Mutational analysis of a nanobody against a Mycobacterium tuberculosis AraC family protein

The starting design is a 122-residue nanobody (VHH) that sits with its CDR3 loop against an AraC family ligand binding domain-containing protein from Mycobacterium tuberculosis. All structures and outcomes here are computed predictions, and none comes from an experiment.

Target sequence: MSENSHHRLATTSLTLPPGARIERHRHPSHQIVYPSAGAVSVTTHAGTWITPVNRAIWIPAGCWHQHKFHGHTQFHGVALDPQRYRGGPATPTVLAVNPLMRELIIACSVSYTHL

Starting design: QVQLQESGGGLVQAGGSLRLSCAASGNIDDRDEIGWYRQAPGKEREFVAGIKRSGGTEYADSVKGRFTISRDNAKNTVYLQMNSLKPEDTAVYYCAVRERNRWLGVYIYYYWGQGTQVTVSS

Predicted structure:
Amino acid sequence: MSENSHHRLATTSLTLPPGARIERHRHPSHQIVYPSAGAVSVTTHAGTWITPVNRAIWIPAGCWHQHKFHGHTQFHGVALDPQRYRGGPATPTVLAVNPLMRELIIACSVSYTHL
Amino acid sequence: QVQLQESGGGLVQAGGSLRLSCAASGNIDDRDEIGWYRQAPGKEREFVAGIKRSGGTEYADSVKGRFTISRDNAKNTVYLQMNSLKPEDTAVYYCAVRERNRWLGVYIYYYWGQGTQVTVSS
């Protein structure tokens, strides 16, 4: 199982204007979505969540979801391989983001955006 | 910022034609696509047609052969010529600027117009 040992683009950072949307989709990876500025709406089968700058949302692998952006948003996405990162929530879950975690998410996602 | 303004909607009988216009103000990135989308009552917004800066076009299967998308770069305007209209084409038509995101593998829609109503009577 060495095929994915050099996977790239595990994170992303996007600047989005008000009213931007990402259409319904899913991934084989777990995803953490965090707005370092603005707010993001995440809709799943389990409901709709609006996450401000002190919150993130965990989206389990395979979960259909879509995003809407309210105001100017700095969107950060982190993808996690379920085979390497086990034990996360089985359903979409809001996470608290303290100042240290905020800075770590931003630093990791900005560093990899241009790969 | 980019603002998009649709025009040309209205009421038309089945078999008729309409031409929609999408006028863009502001700077649109050359790599972005401009497209037409529609949303019927109680349904999801769906892709209709798109045009790349290179001139390449794409159509949804339901409109291929009946609708033609074109652009006038001097006027920064994209057109949708809709022929042989059917009652099923009744919807609010929106234009949008989109980009395919490599990380997500899907499109991100950055700007949307306000929409123009198209109603096709039987």

Numbering is sequential along each chain, with no antibody scheme applied. Binder Trp103 lies against target residues 9 to 12, Gln31 and 77 to 79, while binder residues 104 to 111 run past target Leu14, Leu16, Pro17, Arg21, Ile22, Glu23 and His25. Each step mutates the binder and is compared with the reference, the best design so far.

Step 1 makes Trp103→His/Ile108→Glu. The tryptophan covers its broad patch and hydrogen-bonds to the backbone of target Leu9, and the isoleucine rests on target Leu14 and Ile22. The pair is predicted to be severely damaging, and the complex cannot be placed reliably. A smaller ring or a charge against hydrophobic side chains could be responsible, but the two are not separated.

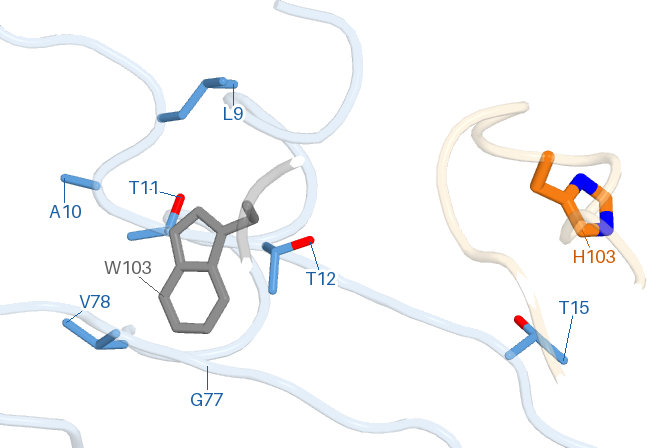
Trp103→His, overlaid on the earlier pose near target Leu9 to Thr12, Gly77 and Val78, with the old side chain gray, the new one orange and target residues blue. Dashes in these pictures mark polar contacts in a single prediction; the text counts only contacts that most of the models share.

Step 2 introduces Glu99→Arg at a CDR3 position with no persistent target contact. This is predicted to be advantageous, and the variant becomes the reference. The arginine makes no lasting contact either, and binder Ile108 loses target Leu14, so the contacts do not explain the gain.

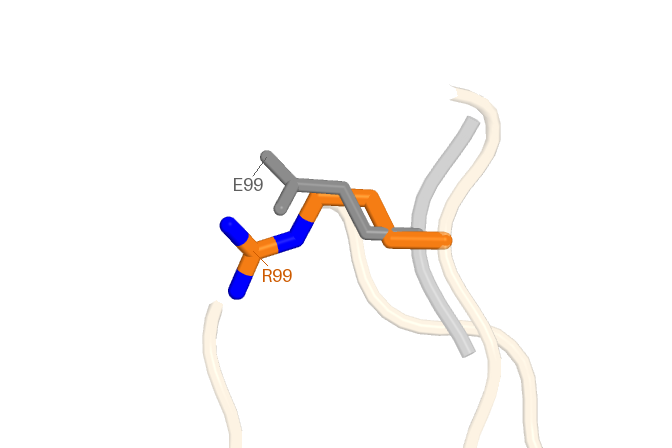
Glu99→Arg, with no target residue near enough to be drawn.

In step 3, Ile108→Val shortens a side chain lying on target Ile22. The mutation is predicted to be tolerated, with no net change, and is not retained. Valine keeps that contact while nearby hydrogen bonds rearrange, suggesting that a smaller branched hydrophobe suffices.

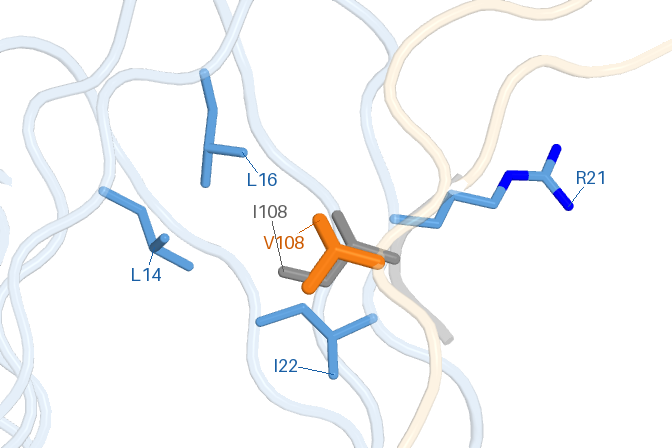
Ile108→Val beside target Leu14, Leu16, Arg21 and Ile22.

Step 4, Asn101→Ile, replaces a residue that only grazes target Leu14. It is predicted to be damaging and is dropped. Isoleucine merely brushes target Thr12 and Ile22, while binder Trp103 loses target Gln31 and binder Leu104 loses target Ile22. The branched side chain may unsettle the loop without adding useful packing.

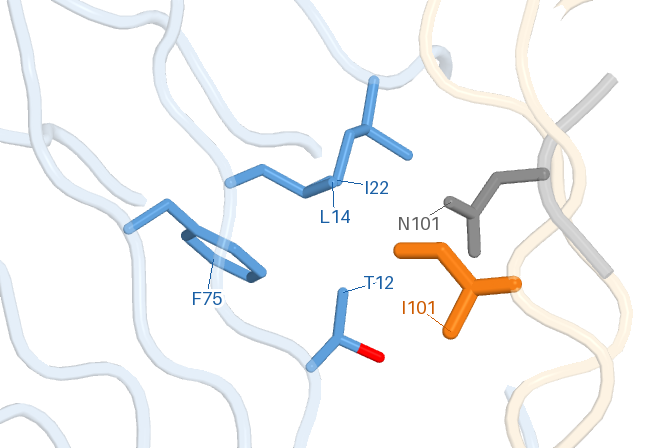
Asn101→Ile near target Thr12, Leu14, Ile22 and Phe75.

Step 5 makes Trp103→Arg. In the reference, the tryptophan contacts target Ala10 to Thr12, Gln31 and Gly77 to Ala79, and hydrogen-bonds to the Thr11 backbone. The exchange is predicted to be advantageous and is carried forward. Arg103 pairs its backbone with target Ala10, hydrogen-bonds to the backbones of target Thr11 and Tyr112, and reaches target Thr113. Binder Leu104 moves from target Ile22 onto Thr12 and Phe75, and binder Val106 takes up Ile22. The gain may come from this reseating of the loop more than from the added charge.

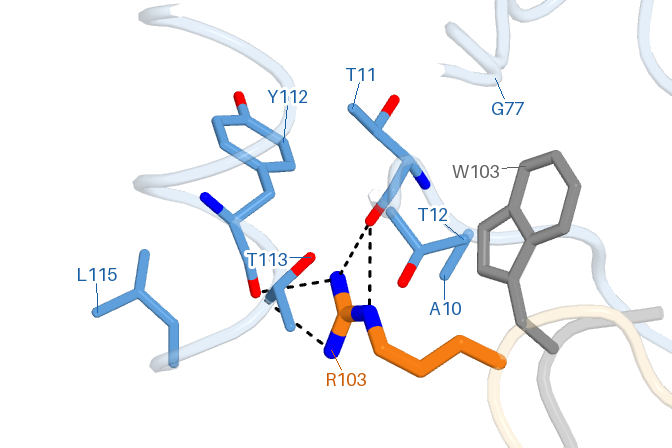
Trp103→Arg among target Ala10 to Thr12, Tyr112 and Thr113.

Step 6 applies Ile108→Val to the new reference, where the isoleucine still touches target Ile22. Again it is predicted to be tolerated without benefit, and isoleucine stays. Valine preserves the contact, so the extra methyl group appears dispensable in both backgrounds.

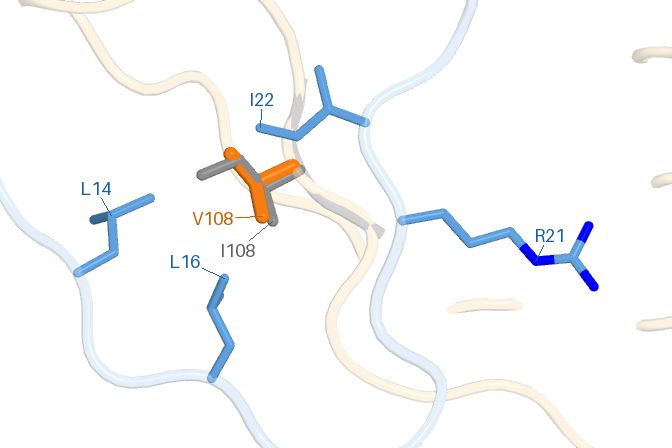
Ile108→Val with target Leu14, Leu16, Arg21 and Ile22.

Step 7 combines Arg103→Gln/Leu104→Tyr. The arginine bonds to the backbones of target Ala10, Thr11 and Tyr112, and the leucine lies against target Leu9, Thr12 and Phe75. The combination is predicted to be damaging and is set aside. Glutamine gives up those bonds for one to target Thr12, while tyrosine extends to target Ile22 and His25 and hydrogen-bonds to Gln31. Either the lost backbone pairing or the bulkier, more polar ring could account for the decline.

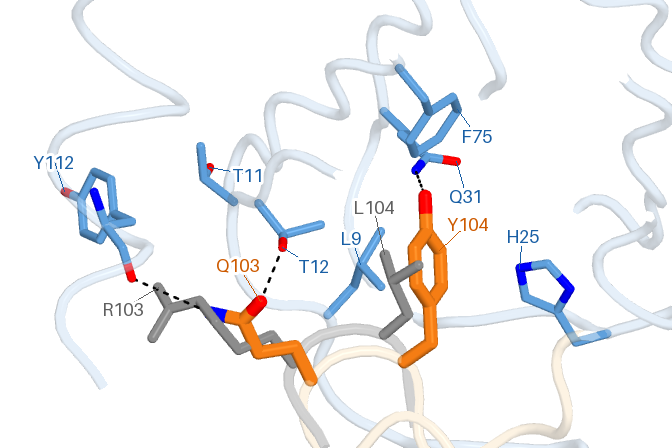
Arg103→Gln/Leu104→Tyr near target Thr12, His25, Gln31 and Phe75.

Step 8 makes Arg100→Tyr/Tyr109→Ala. Arg100 has no stable contact, whereas Tyr109 pairs its backbone with target Arg21 and leans on target Glu23. Together the mutations are predicted to be advantageous, and both enter the reference. Tyr100 only skims target His7, and Ala109 keeps the backbone bond. In the binder framework, Tyr37 gains a hydrogen bond to target Glu23, and Glu44 one to target Gln66. Removing the ring at 109 may let the framework approach, although neither mutation is tested alone.

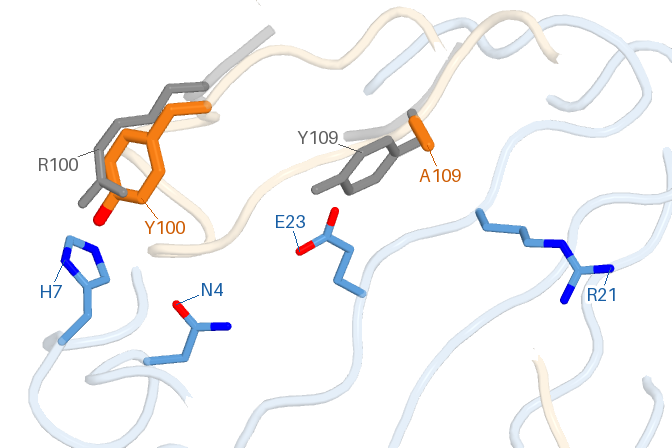
Arg100→Tyr/Tyr109→Ala near target His7, Arg21 and Glu23.

In step 9, Leu104→Thr alters the side chain seated on target Thr12 and Phe75. This mutation is predicted to be strongly damaging, and leucine stays. Threonine hardly reaches Thr12 and loses Phe75, and binder Val106 comes off target Glu23. A short, polar side chain probably leaves this hydrophobic site unfilled.

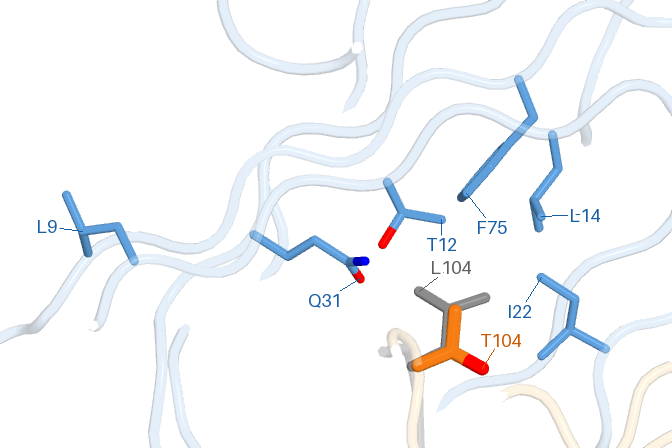
Leu104→Thr facing target Thr12, Ile22 and Phe75.

Step 10, Arg98→Ser, replaces a residue that forms a salt bridge with target Glu23. The change is predicted to be tolerated, ranking about level with the reference, and is not adopted. Serine has no lasting target contact, and the framework hydrogen bonds to target Glu23 and Gln66 also disappear. These polar links seem individually inessential, perhaps because water can take their place.

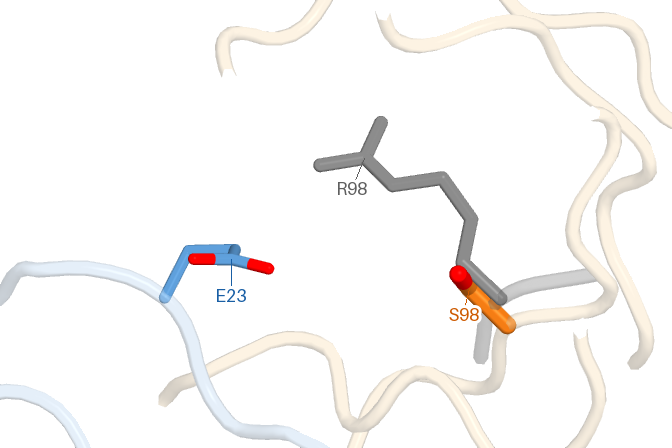
Arg98→Ser beside target Glu23.

Step 11 pairs Leu104→Lys/Tyr110→Phe, affecting the leucine on target Thr12 and Phe75 and the tyrosine on target Leu16 and Pro17. The result is predicted to be severely damaging and is discarded. Lysine turns toward target Ile22 and His25, hydrogen-bonding to the latter, while phenylalanine keeps Pro17 and trades Leu16 for Ala20. Binder Arg103 also loses its backbone pairing with target Ala10. Vacating the leucine site is a plausible cause given step 9, but Phe110 may contribute.

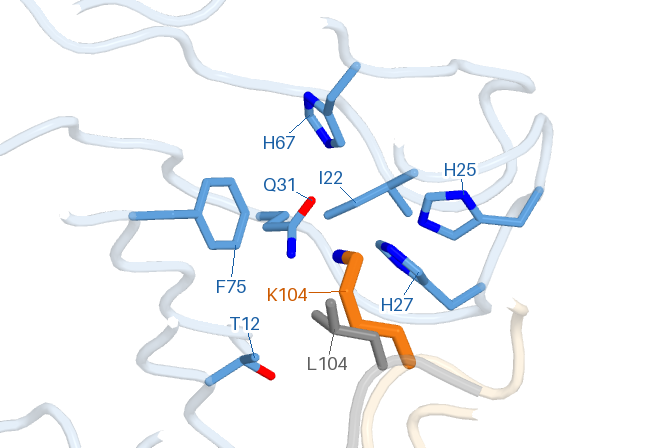
Leu104→Lys among target Thr12, Ile22, His25 and Phe75.

Step 12 introduces Arg103→Ser/Gly105→Asn. The arginine bonds to the backbones of target Ala10, Thr11 and Tyr112, and the glycine lightly touches target His7. The pair is predicted to be tolerated, with no clear gain, so the reference stands. Serine keeps the backbone pairing with Ala10 and a contact with Thr12, and asparagine grazes target Arg8. The long reach of arginine therefore looks unnecessary, unless Asn105 compensates.

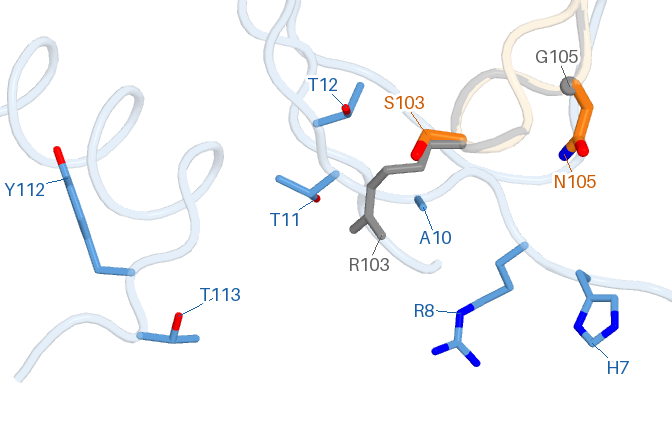
Arg103→Ser/Gly105→Asn near target His7, Arg8 and Ala10 to Thr12.

Step 13 makes Arg103→Met alone, replacing the same hydrogen-bonded arginine. It is predicted to be damaging and is not kept. Methionine lies on target Ala10 to Thr12 without the hydrogen bonds, and binder Arg98, Val106 and Tyr107 lose interactions with target Glu23. A hydrophobic side chain here may draw the loop out of its backbone pairing.

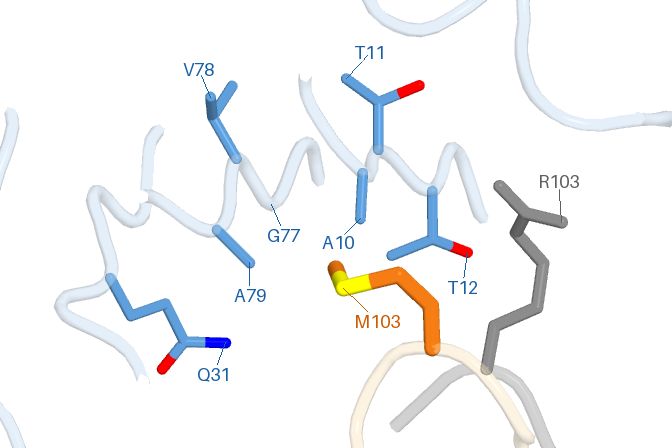
Arg103→Met near target Ala10 to Thr12, Gln31 and Gly77 to Ala79.

Step 14, Arg103→Glu, reverses the charge of the residue lying on target Ala10 and Thr12. The reversal is predicted to be tolerated, with little difference, and arginine remains. Glutamate loses the bonds to target Thr11 and Tyr112 but retains both packing contacts and the Ala10 backbone pairing. That pairing, shared by arginine, serine and glutamate, appears to matter more than charge.

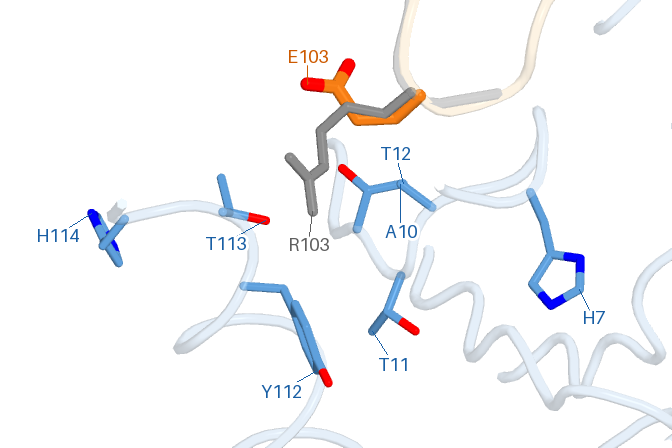
Arg103→Glu near target Ala10 to Thr12, Tyr112 and Thr113.

In step 15, Glu58→Gln changes a CDR2 residue in marginal contact with target Ser2. This is predicted to be tolerated and essentially neutral, leaving the reference unchanged. Glutamine makes no persistent contact, consistent with a peripheral position.

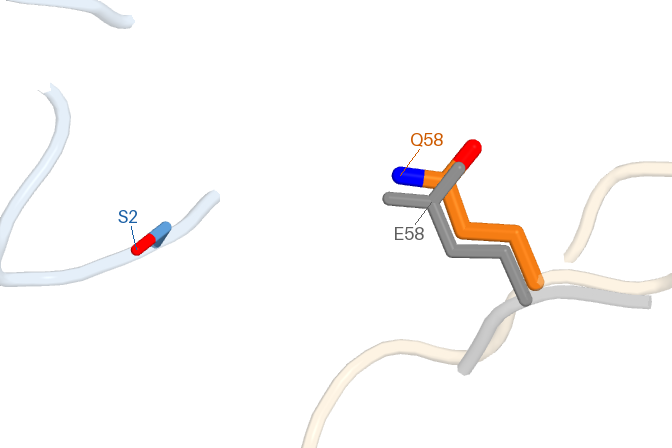
Glu58→Gln near target Ser2.

Step 16 makes Arg103→Trp/Leu104→Asp, replacing the arginine paired with target Ala10 and the leucine on target Thr12 and Phe75. The combination is predicted to be strongly damaging and is not adopted. The pose shifts, and tryptophan returns to its original patch without the backbone-to-backbone bond. Aspartate contacts target His25 and hydrogen-bonds to Gln31, while binder Val106 and Tyr107 lose packing around target Ile22 and Glu23. Steps 5 and 9 suggest that both mutations contribute.

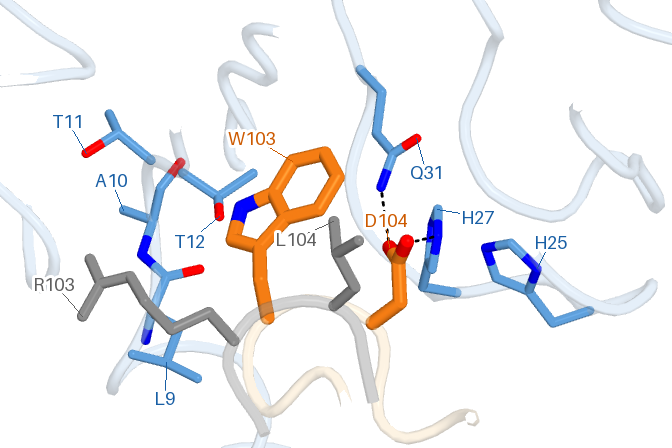
Arg103→Trp/Leu104→Asp near target Leu9 to Thr12, His25 and Gln31.

The best design overall is the one from step 8, carrying Glu99→Arg/Arg100→Tyr/Trp103→Arg/Tyr109→Ala. It ranks far above the start, and its interface is predicted with confidence.

Final design: QVQLQESGGGLVQAGGSLRLSCAASGNIDDRDEIGWYRQAPGKEREFVAGIKRSGGTEYADSVKGRFTISRDNAKNTVYLQMNSLKPEDTAVYYCAVRRYNRRLGVYIAYYWGQGTQVTVSS

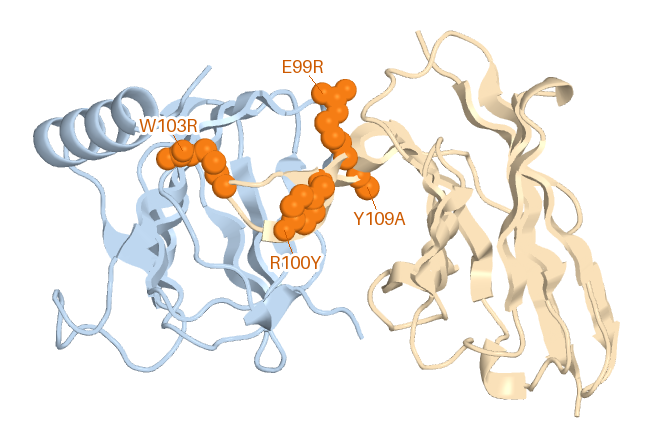
The final complex, with the target pale blue, the binder pale orange and the side chains that differ from the start as orange spheres.

For this target, the predictions favor a CDR3 that combines backbone pairing with hydrophobic packing. Binder position 104 should hold leucine against target Thr12 and Phase75-side surface, meaning the ring of Phe75; every polar or charged replacement fares worse, though only threonine is tested alone. Position 103 does best with a residue that keeps its backbone paired with target Ala10, as arginine, glutamate and serine (alongside Asn105) do, and less well with methionine or tryptophan. Position 108 accepts isoleucine or valine against target Ile22. Binder positions 107 and 109 pair through their backbones with target Glu23 and Arg21, and alanine suffices at 109 alongside Tyr100. Binder Tyr110 and Tyr111 cover target Pro17, though neither is tested alone. Arg99 is favored for reasons the contacts do not reveal, while the Arg98 salt bridge and the charge at 58 appear optional. The predictions argue against isoleucine at 101, against His103 combined with Glu108, and especially against trading the packing of Leu104 for hydrogen bonds to target His25 or Gln31.